# A nanobody against a DUF5615 domain-containing protein

A glutamine on a helix stood out in the binding site of this DUF5615 domain-containing protein, because all three binding loops of the starting nanobody converged on it.

Target sequence: MKFLVDRCAGHRLAQWLRGQGHDVREATEVSPDPGDQALLRWAVREGRVLVTIDCDFGLLVFHRDEPHAGIVRLPDVPAGQRIALMAQLIERYAADLADRAILTVGTERVRVSRTPRN

Starting nanobody: AVQLQASGGGFVQPGGSLRLSCAASGFTSSGLGMGWFRQAPGKEREFVSYIDFIEGSTYYADSVKGRFTISRDNSKNTVYLQMNSLRAEDTATYYCAKGMILLYRFTQRLVDYWGQGTQVTVSS

Predicted starting complex, target first:
Amino acid sequence: MKFLVDRCAGHRLAQWLRGQGHDVREATEVSPDPGDQALLRWAVREGRVLVTIDCDFGLLVFHRDEPHAGIVRLPDVPAGQRIALMAQLIERYAADLADRAILTVGTERVRVSRTPRN
Amino acid sequence: AVQLQASGGGFVQPGGSLRLSCAASGFTSSGLGMGWFRQAPGKEREFVSYIDFIEGSTYYADSVKGRFTISRDNSKNTVYLQMNSLRAEDTATYYCAKGMILLYRFTQRLVDYWGQGTQVTVSS
């Protein structure tokens, strides 16, 4: 699977994803920080699921109808817990991620949102 | 398809010990962990314990903390529940479960696969 990992989602998560055989790019590969909209466009251009902690991507896709290639919104928790969550999401929601869904990890459930593909 | 086989239930006196096993088949390398629920007659099924398969973190219901220990086989196909200092209120059908844990909570809604129940009876 192809991922783009946001700065705040962390390098350790990106390394773990690479160790699982995924094609991973990190926002930190670009200097200076390109900002949220540019990062989202990069993910779309390369067909990458964006992995982020930041709630601001929700504003871009739900309120401004920005295109995306799938998004995983992780909670702000220690890196080891983020890795464990991501591992669980990939296994349980693989079909949804392949369908470019938006996964938001909450306290009670994972919310799956779908936007028009075009 | 993942199948879970629970075993190790039985009859034990108060203060005694039992070890439950849950063997998973279906050969999945899985990010989903495994755990245990229990259900006494006339009561709701309740969480007992969970082990995470990525970090090996363990979680327990308050009612069993310090008495029960969950562990995983090095082969990564079997989890165990070591139940020490058993009490009458531990009497229940115990169910192995595989699924997702969210922020320290393993609820029935997060379970993808259930094993068969195994009976634990603690009586003098």
């Amino acid at each position: 699977m192809k991922f783009l990992v946001d700065r705040c989602a962390g390098h350790r998560l990106a390394q773990w994803l690479r160790g699982q055989g995924h094609d991973v790019r990190e926002a930190t590969e670009v200097s200076p920080d390109p900002g949220d909209q540019a990062l989202l466009r990069w993910a779309v251009r390369e067909g990458r699921v964006l992995v982020t902690i930041d709630c601001d991507f929700g504003l871009l896709v739900f309120h401004r109808d920005e295109p995306h290639a799938g998004i995983v919104r992780l909670p702000d928790v220690p890196a080891g817990q983020r890795i464990a969550l991501m591992a669980q999401l990939i296994e349980r929601y693989a079909a949804d991620l392949a369908d470019r869904a938006i996964l938001t990890v909450g306290t009670e459930r994972v919310r799956v949102s779908r936007t028009p593909r075009n | 398809a993942v199948q879970l086989q629970a075993s190790g239930g039985g009859f034990v006196q108060p203060g005694g010990s039992l070890r439950l096993s849950c063997a998973a088949s279906g050969f999945t390398s899985s990010g989903l962990g495994m755990g245990w629920f229990r259900q006494a007659p006339g009561k709701e099924r309740e969480f007992v314990s969970y082990i995470d398969f990525i970090e090996g973190s363990t979680y327990y219901a308050d009612s069993v903390k310090g008495r029960f220990t969950i562990s995983r086989d090095n082969s990564k196909n079997t989890v165990y529940l070591q139940m020490n200092s058993l009490r009458a209120e531990d009497t229940a059908t115990y169910y192995c479960a595989k699924g997702m844990i969210l922020l320290y909570r393993f609820t029935q809604r997060l379970v993808d696969y259930w094993g068969q129940g195994t009976q634990v009876t603690v009586s003098s």

That glutamine, Gln88, shared the target's helical surface with the small Gly80, Ala84 and Ala87 and the charged Glu91 and Arg92. A target loop carrying Thr107, Glu108 and Arg109 formed another part of the site. All structures and effects on binding described here were computed, and none was measured.

Each design changed the nanobody and was compared with the reference, the best design up to that point. Residues are numbered sequentially along each chain, without an antibody numbering scheme.

## 1. p.Glu55Tyr

The change p.Glu55Tyr, in CDR2, was predicted to strengthen binding. Glutamate had rested against target Gly80. Tyrosine kept that contact, hydrogen-bonded to the glycine's backbone and extended to target Ala84. Such small residues leave a helix surface open, which probably suited a flat aromatic ring. This design became the reference.

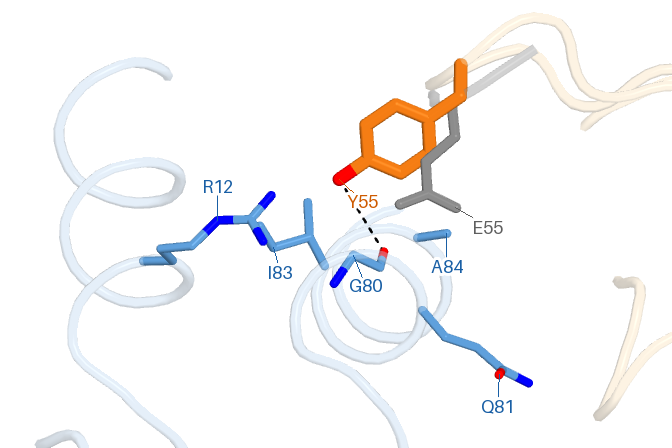
Close-up of p.Glu55Tyr, with the old side chain in gray, the new one in orange and target residues, including Gly80, Ile83 and Ala84, in blue. In every panel, a dashed line is a polar contact in that particular model; the text goes by what most predictions agree on, which may be fewer bonds.

## 2. p.Ile54Val and p.Tyr104Gly

With p.Ile54Val in CDR2 and p.Tyr104Gly in CDR3, predicted affinity rose. Isoleucine had touched target Ala87, whereas valine lay against Ala84. Tyr104 had packed against and hydrogen-bonded to target Gln81, and glycine made no lasting contact in its place. These contacts did not explain the gain, and neither change could be credited alone. Both were carried forward.

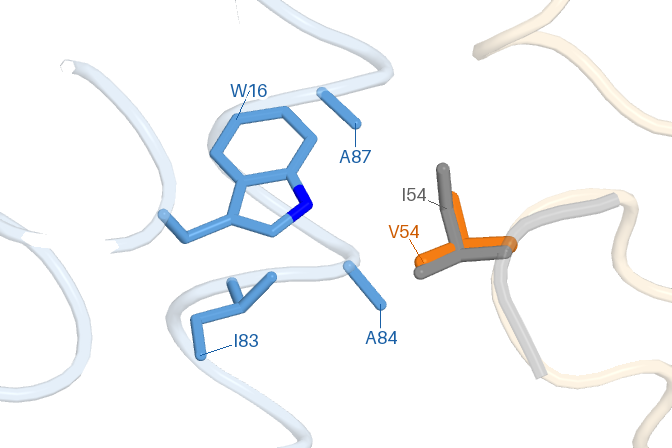
The change p.Ile54Val beside target Trp16, Ile83, Ala84 and Ala87.

## 3. p.Ser29Leu

In CDR1, p.Ser29Leu was predicted to be neutral. Serine had formed a hydrogen bond with target Glu91, which leucine merely grazed. That bond was presumably worth little, as is common where water competes for the same polar groups. The reference was unchanged.

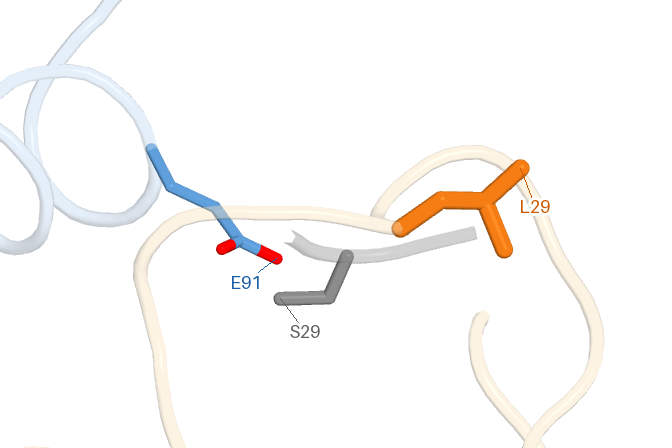
The change p.Ser29Leu with target Glu91.

## 4. p.Arg109Tyr

Predicted binding was weaker after p.Arg109Tyr in CDR3. The binder's arginine had lain near the target's identically numbered Arg109, while tyrosine only brushed target Arg92. Removing a close pair of like charges might have been expected to help, so these contacts left the loss unexplained. One possibility was that the binder's positive charge also attracted the neighboring target Glu108. Arginine was retained.

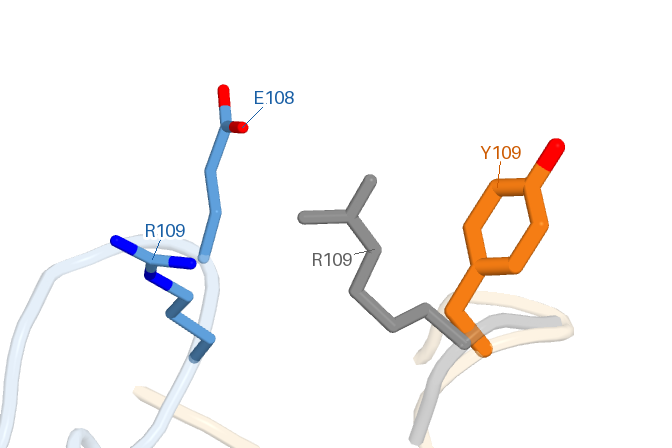
The binder change p.Arg109Tyr near target Glu108 and Arg109.

## 5. p.Leu32Arg and p.Val54Thr

Together, p.Leu32Arg in CDR1 and p.Val54Thr in CDR2 were predicted to impair binding severely. In the reference, Leu32 had nestled against target Gln88, Glu91 and Arg92, with a backbone hydrogen bond to Glu91, and Val54 had covered target Ala84. The variant could not be placed reliably on the target. A positive charge near Arg92 or a hydroxyl against the alanine could each have been costly, but their effects were not separated. Neither change was kept.

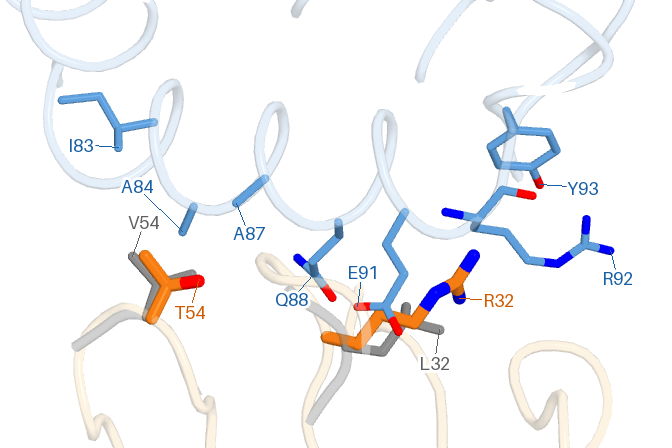
The changes p.Leu32Arg and p.Val54Thr laid onto the reference pose, with target residues including Ala84, Gln88, Glu91 and Arg92.

## 6. p.Leu32Pro and p.Asp112Asn

Predicted affinity fell sharply when p.Leu32Pro was combined with p.Asp112Asn in CDR3. No dependable arrangement of the complex emerged. Proline lacks an amide hydrogen and restricts the backbone, so it may have disrupted the main-chain bond from Leu32 to target Glu91. Asparagine lacks the charge with which Asp112 had formed a salt bridge to target Arg92. Either could have contributed, and both were discarded.

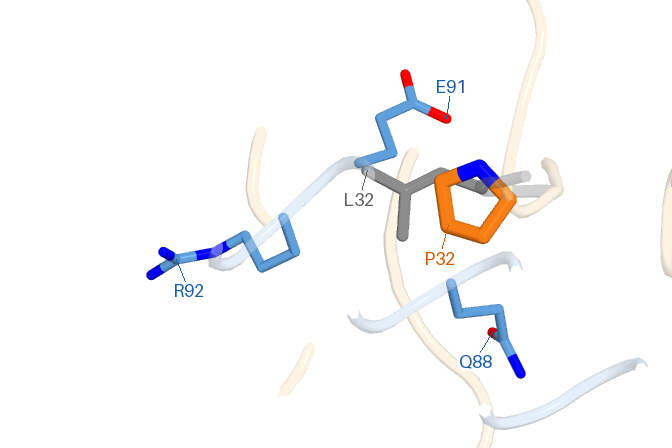
The change p.Leu32Pro superimposed on the reference pose, beside target Gln88, Glu91 and Arg92.

## 7. p.Val54Ile and p.Tyr55Val

The CDR2 pair p.Val54Ile and p.Tyr55Val was predicted to be strongly deleterious. Isoleucine added target Ala87 to the existing contact with Ala84. However, where Tyr55 had spread across target Gly80, Ile83 and Ala84 in the reference, Val55 reached only Gly80. Elsewhere, binder Leu103 met target Pro75, and binder Leu32 lost touch with target Arg92. Loss of the ring's broad coverage was a plausible cause, although this design did not isolate it. The reference stood.

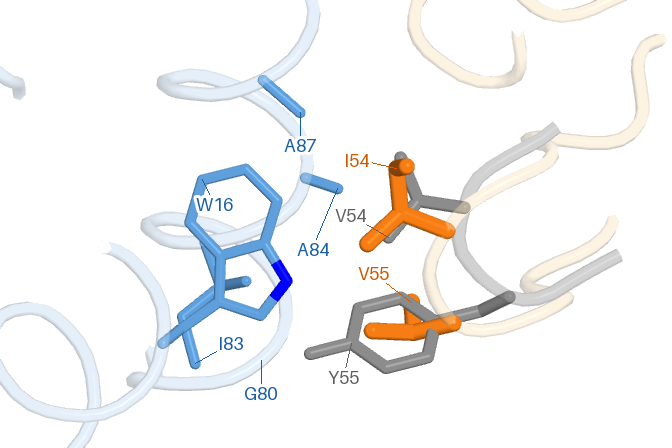
The changes p.Val54Ile and p.Tyr55Val with target Trp16, Gly80, Ile83, Ala84 and Ala87.

## 8. p.Val54Leu and p.Tyr55Ser

At the same positions, p.Val54Leu and p.Tyr55Ser were predicted to weaken binding greatly. The nanobody's placement was too uncertain for new contacts to be assigned. Serine was probably too small and polar to replace a ring lying over target Gly80, Ile83 and Ala84, and leucine, which branches farther from the backbone than valine, may have fitted Ala84 less well. The pair was dropped.

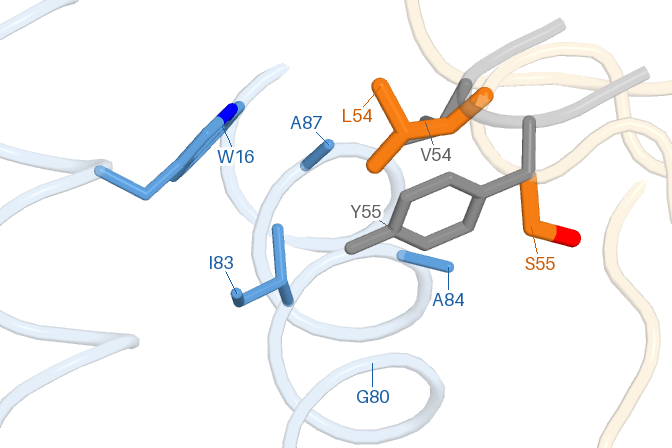
Close-up of p.Val54Leu and p.Tyr55Ser, with target residues including Gly80, Ile83, Ala84 and Ala87.

## 9. p.Tyr55Phe

Predicted binding was essentially unchanged by p.Tyr55Phe. Phenylalanine covered target Gly80, Ile83 and Ala84 just as tyrosine had, suggesting that the ring mattered more than its hydroxyl. Salt bridges also appeared from binder Arg105 and Arg109 to target Glu108, without a net advantage. Tyrosine stayed in the reference.

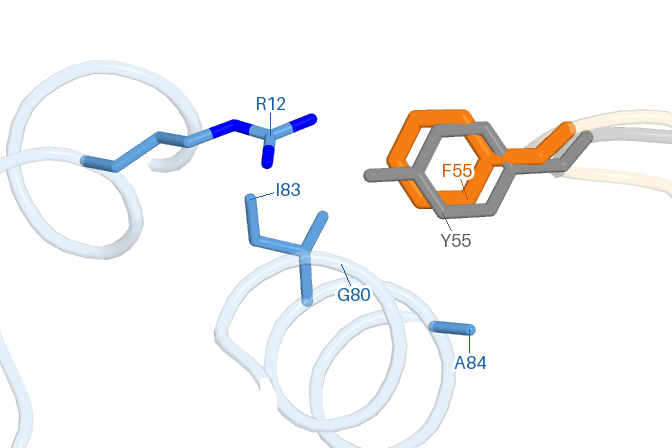
The change p.Tyr55Phe with target Arg12, Gly80, Ile83 and Ala84.

## 10. p.Leu102Lys

The CDR3 change p.Leu102Lys caused a large fall in predicted affinity. Leucine had leaned on target Arg109 and Val110, whereas the lysine variant had no trustworthy bound position. Lysine likely spoiled a nonpolar contact while bringing a positive charge close to the target's arginine. Leucine was kept.

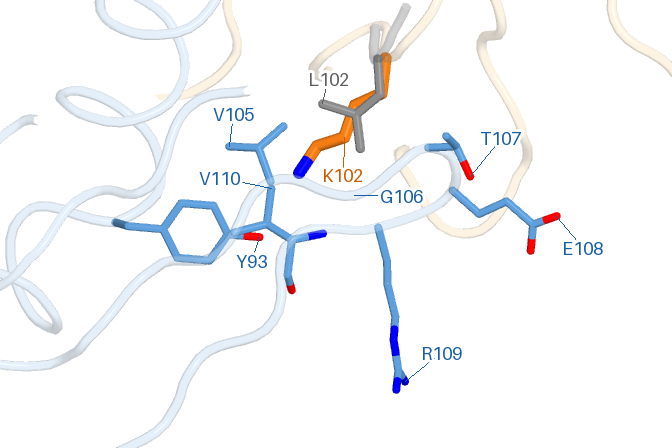
The change p.Leu102Lys laid onto the reference pose, with target Tyr93 and the stretch from Val105 to Val110.

## 11. p.Ile101Asn

One residue earlier in CDR3, p.Ile101Asn was predicted to improve binding. Both residues used their backbone to hydrogen-bond with target Gln88, so the differences lay with their neighbors. Binder Met100 gained contact with target Tyr93, and binder Leu103 left target Thr107 and picked up Val77 and Gln81. The benefit may therefore have been indirect, through the way the loop settled against the target. This design became the reference.

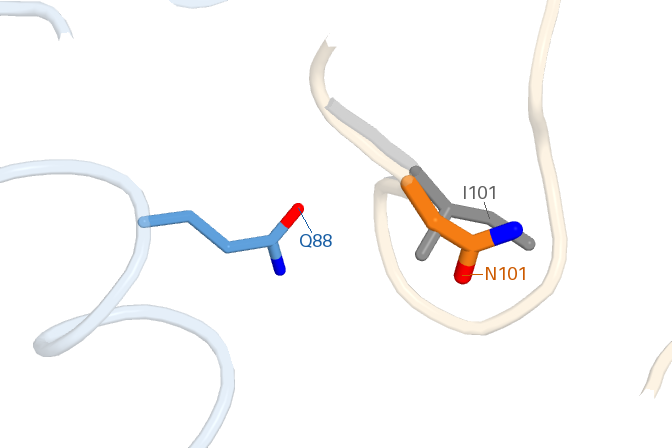
The change p.Ile101Asn beside target Gln88.

## 12. p.Val54Ile

On its own, p.Val54Ile left predicted affinity about level. The extra carbon let the side chain reach target Ala87 as well as Ala84, to no evident benefit, and valine was retained. This tolerance pointed to p.Tyr55Val as the damaging change in design 7, although the backgrounds differed at binder position 101.

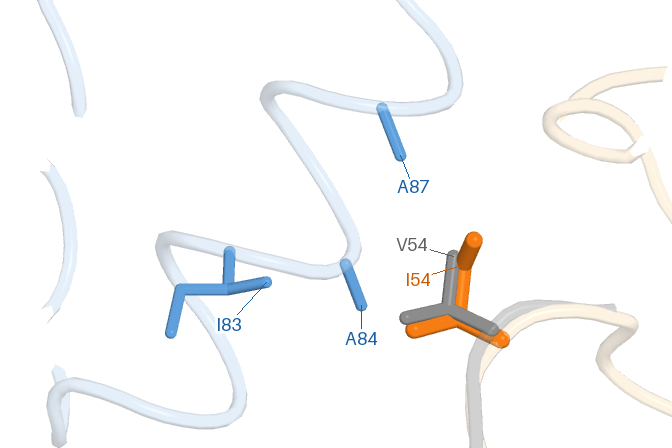
The change p.Val54Ile with target Ile83, Ala84 and Ala87.

## 13. p.Gly31Asn and p.Leu32Ile

The adjacent CDR1 changes p.Gly31Asn and p.Leu32Ile were predicted to be beneficial. Asparagine preserved glycine's backbone hydrogen bond to target Glu91 and added packing against Ala87. Isoleucine stayed against target Gln88 and Glu91 but gave up leucine's contact with Arg92 and its backbone bond to Glu91.

Nearby, binder Ser30 took over hydrogen bonding to Glu91 as Ser29 disengaged. Binder Val54 gained target Ala87, while binder Met100 lost target Val110. Closer enclosure of Ala87 might have outweighed the losses, but the share of each change was unknown. Both entered the reference.

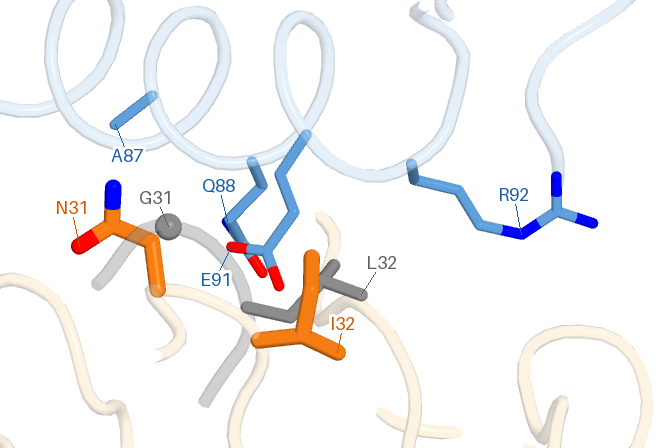
The changes p.Gly31Asn and p.Leu32Ile with target Ala87, Gln88, Glu91 and Arg92.

## 14. p.Asn31Asp and p.Leu102Ser

With p.Asn31Asp in CDR1 and p.Leu102Ser in CDR3, predicted binding was much weaker. The geometry of the complex became uncertain. Aspartate put a negative charge on a residue whose backbone had bonded to target Glu91, possibly causing repulsion. Serine removed most of a side chain that had lain along target Thr107, Glu108 and Arg109. Either could have accounted for the loss, and neither was adopted.

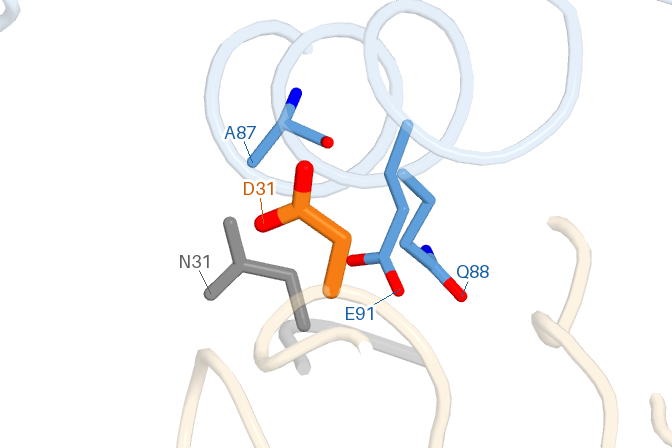
The change p.Asn31Asp overlaid on the reference pose, with target Ala87, Gln88 and Glu91.

## 15. p.Asn31Tyr and p.Tyr50Gln

Combining p.Asn31Tyr with p.Tyr50Gln in CDR2 was predicted to be highly deleterious. No binding mode could be assigned with confidence. A tyrosine may have been too bulky where Asn31 had met target Ala87 and Glu91. Binder Tyr50 had only skimmed target Gln88, though its ring could have supported the nanobody's own loops. The cause remained unresolved, and the reference was kept.

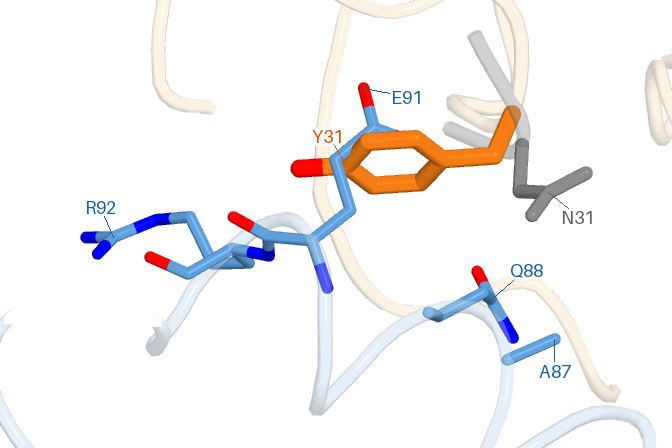
The change p.Asn31Tyr laid onto the reference pose, near target Ala87, Gln88, Glu91 and Arg92.

## 16. p.Ile32Lys

Predicted affinity fell steeply with p.Ile32Lys. Isoleucine had fitted against target Gln88 and Glu91, and the lysine variant found no reliable fit. Although Glu91 offered an opposite charge, the position appeared to need nonpolar packing, and target Arg92 may have repelled the lysine. This agreed with the arginine variant in design 5, now without a second change to confuse the reading. Isoleucine remained.

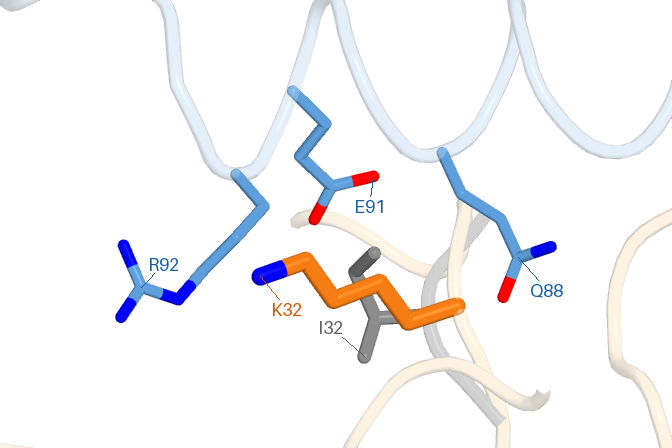
The change p.Ile32Lys superimposed on the reference pose, with target Gln88, Glu91 and Arg92.

## 17. p.Val54Glu and p.Tyr55Trp

The changes p.Val54Glu and p.Tyr55Trp were predicted to impair binding greatly. Valine had covered target Ala84 and Ala87, while tyrosine had lain over Gly80 and Ala84 and bonded to the Gly80 backbone. The variant's contacts could not be established. The alanines offered no partner for a carboxylate, and tryptophan may have been too large, but neither change was examined alone. Both were set aside.

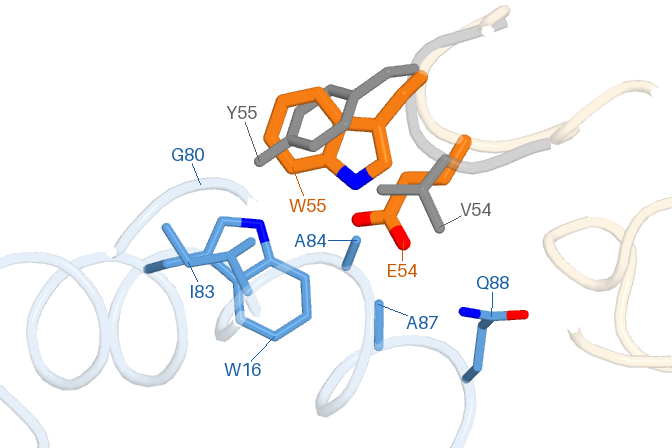
The changes p.Val54Glu and p.Tyr55Trp overlaid on the reference pose, with target residues including Gly80, Ile83, Ala84 and Ala87.

## 18. p.Asp112Asn

Alone, p.Asp112Asn was predicted to weaken binding. Asparagine still lay against target Arg92, but a hydrogen bond replaced the salt bridge, and renewed contact between binder Met100 and target Val110 did not compensate. Since the two side chains are nearly alike in shape, charge was the likely difference. The loss was smaller than in design 6, suggesting that proline had added harm in that earlier background. Aspartate was retained.

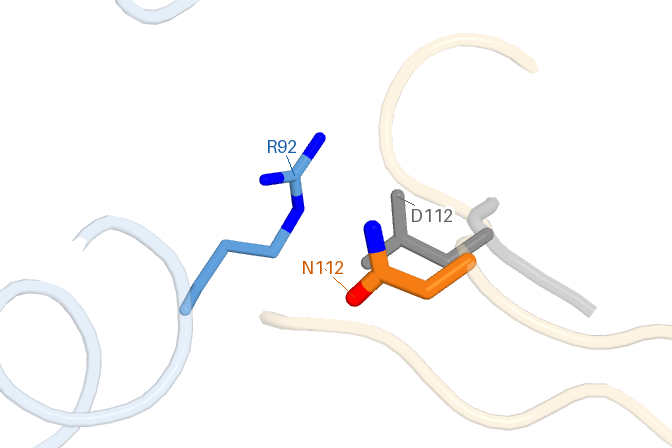
The change p.Asp112Asn beside target Arg92.

## The final design

Design 13 was the best overall, with predicted binding far stronger than that of the starting nanobody. It carried p.Gly31Asn, p.Leu32Ile, p.Ile54Val, p.Glu55Tyr, p.Ile101Asn and p.Tyr104Gly, and its interface was modelled with confidence.

Final sequence: AVQLQASGGGFVQPGGSLRLSCAASGFTSSNIGMGWFRQAPGKEREFVSYIDFVYGSTYYADSVKGRFTISRDNSKNTVYLQMNSLRAEDTATYYCAKGMNLLGRFTQRLVDYWGQGTQVTVSS

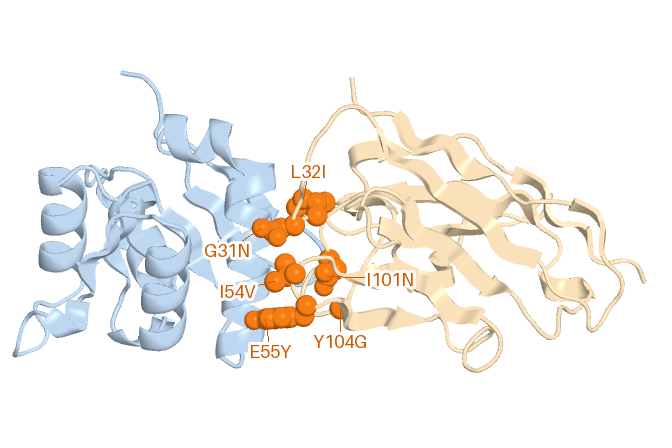
The whole final complex, with the target in pale blue, the binder in pale orange and the side chains that differ from the start as orange spheres.

## What the target wanted from a binder

Over the small residues of the target helix, the predictions favored an aromatic ring at binder position 55, either tyrosine or phenylalanine, and valine or isoleucine at 54. Against target Gln88 and Glu91 they favored a branched nonpolar residue at 32, best as isoleucine paired with Asn31, whose backbone bonded to Glu91.

In CDR3 they favored asparagine at 101, with its backbone bond to target Gln88, leucine at 102 against the target loop, and a negative charge at 112 opposite target Arg92. Arginine was preferred to tyrosine at binder position 109. Binder Met100 and Leu103 supplied further nonpolar packing but were never varied, while the side chains of Ser29 and Tyr104 appeared dispensable.

The predictions disfavored lysine at 32 or 102 and loss of the charge at 112. On the less certain evidence of paired changes, they also argued against arginine or proline at 32, small residues at 55, polar or charged residues at 54, serine at 102, aspartate or tyrosine at 31, and glutamine at 50.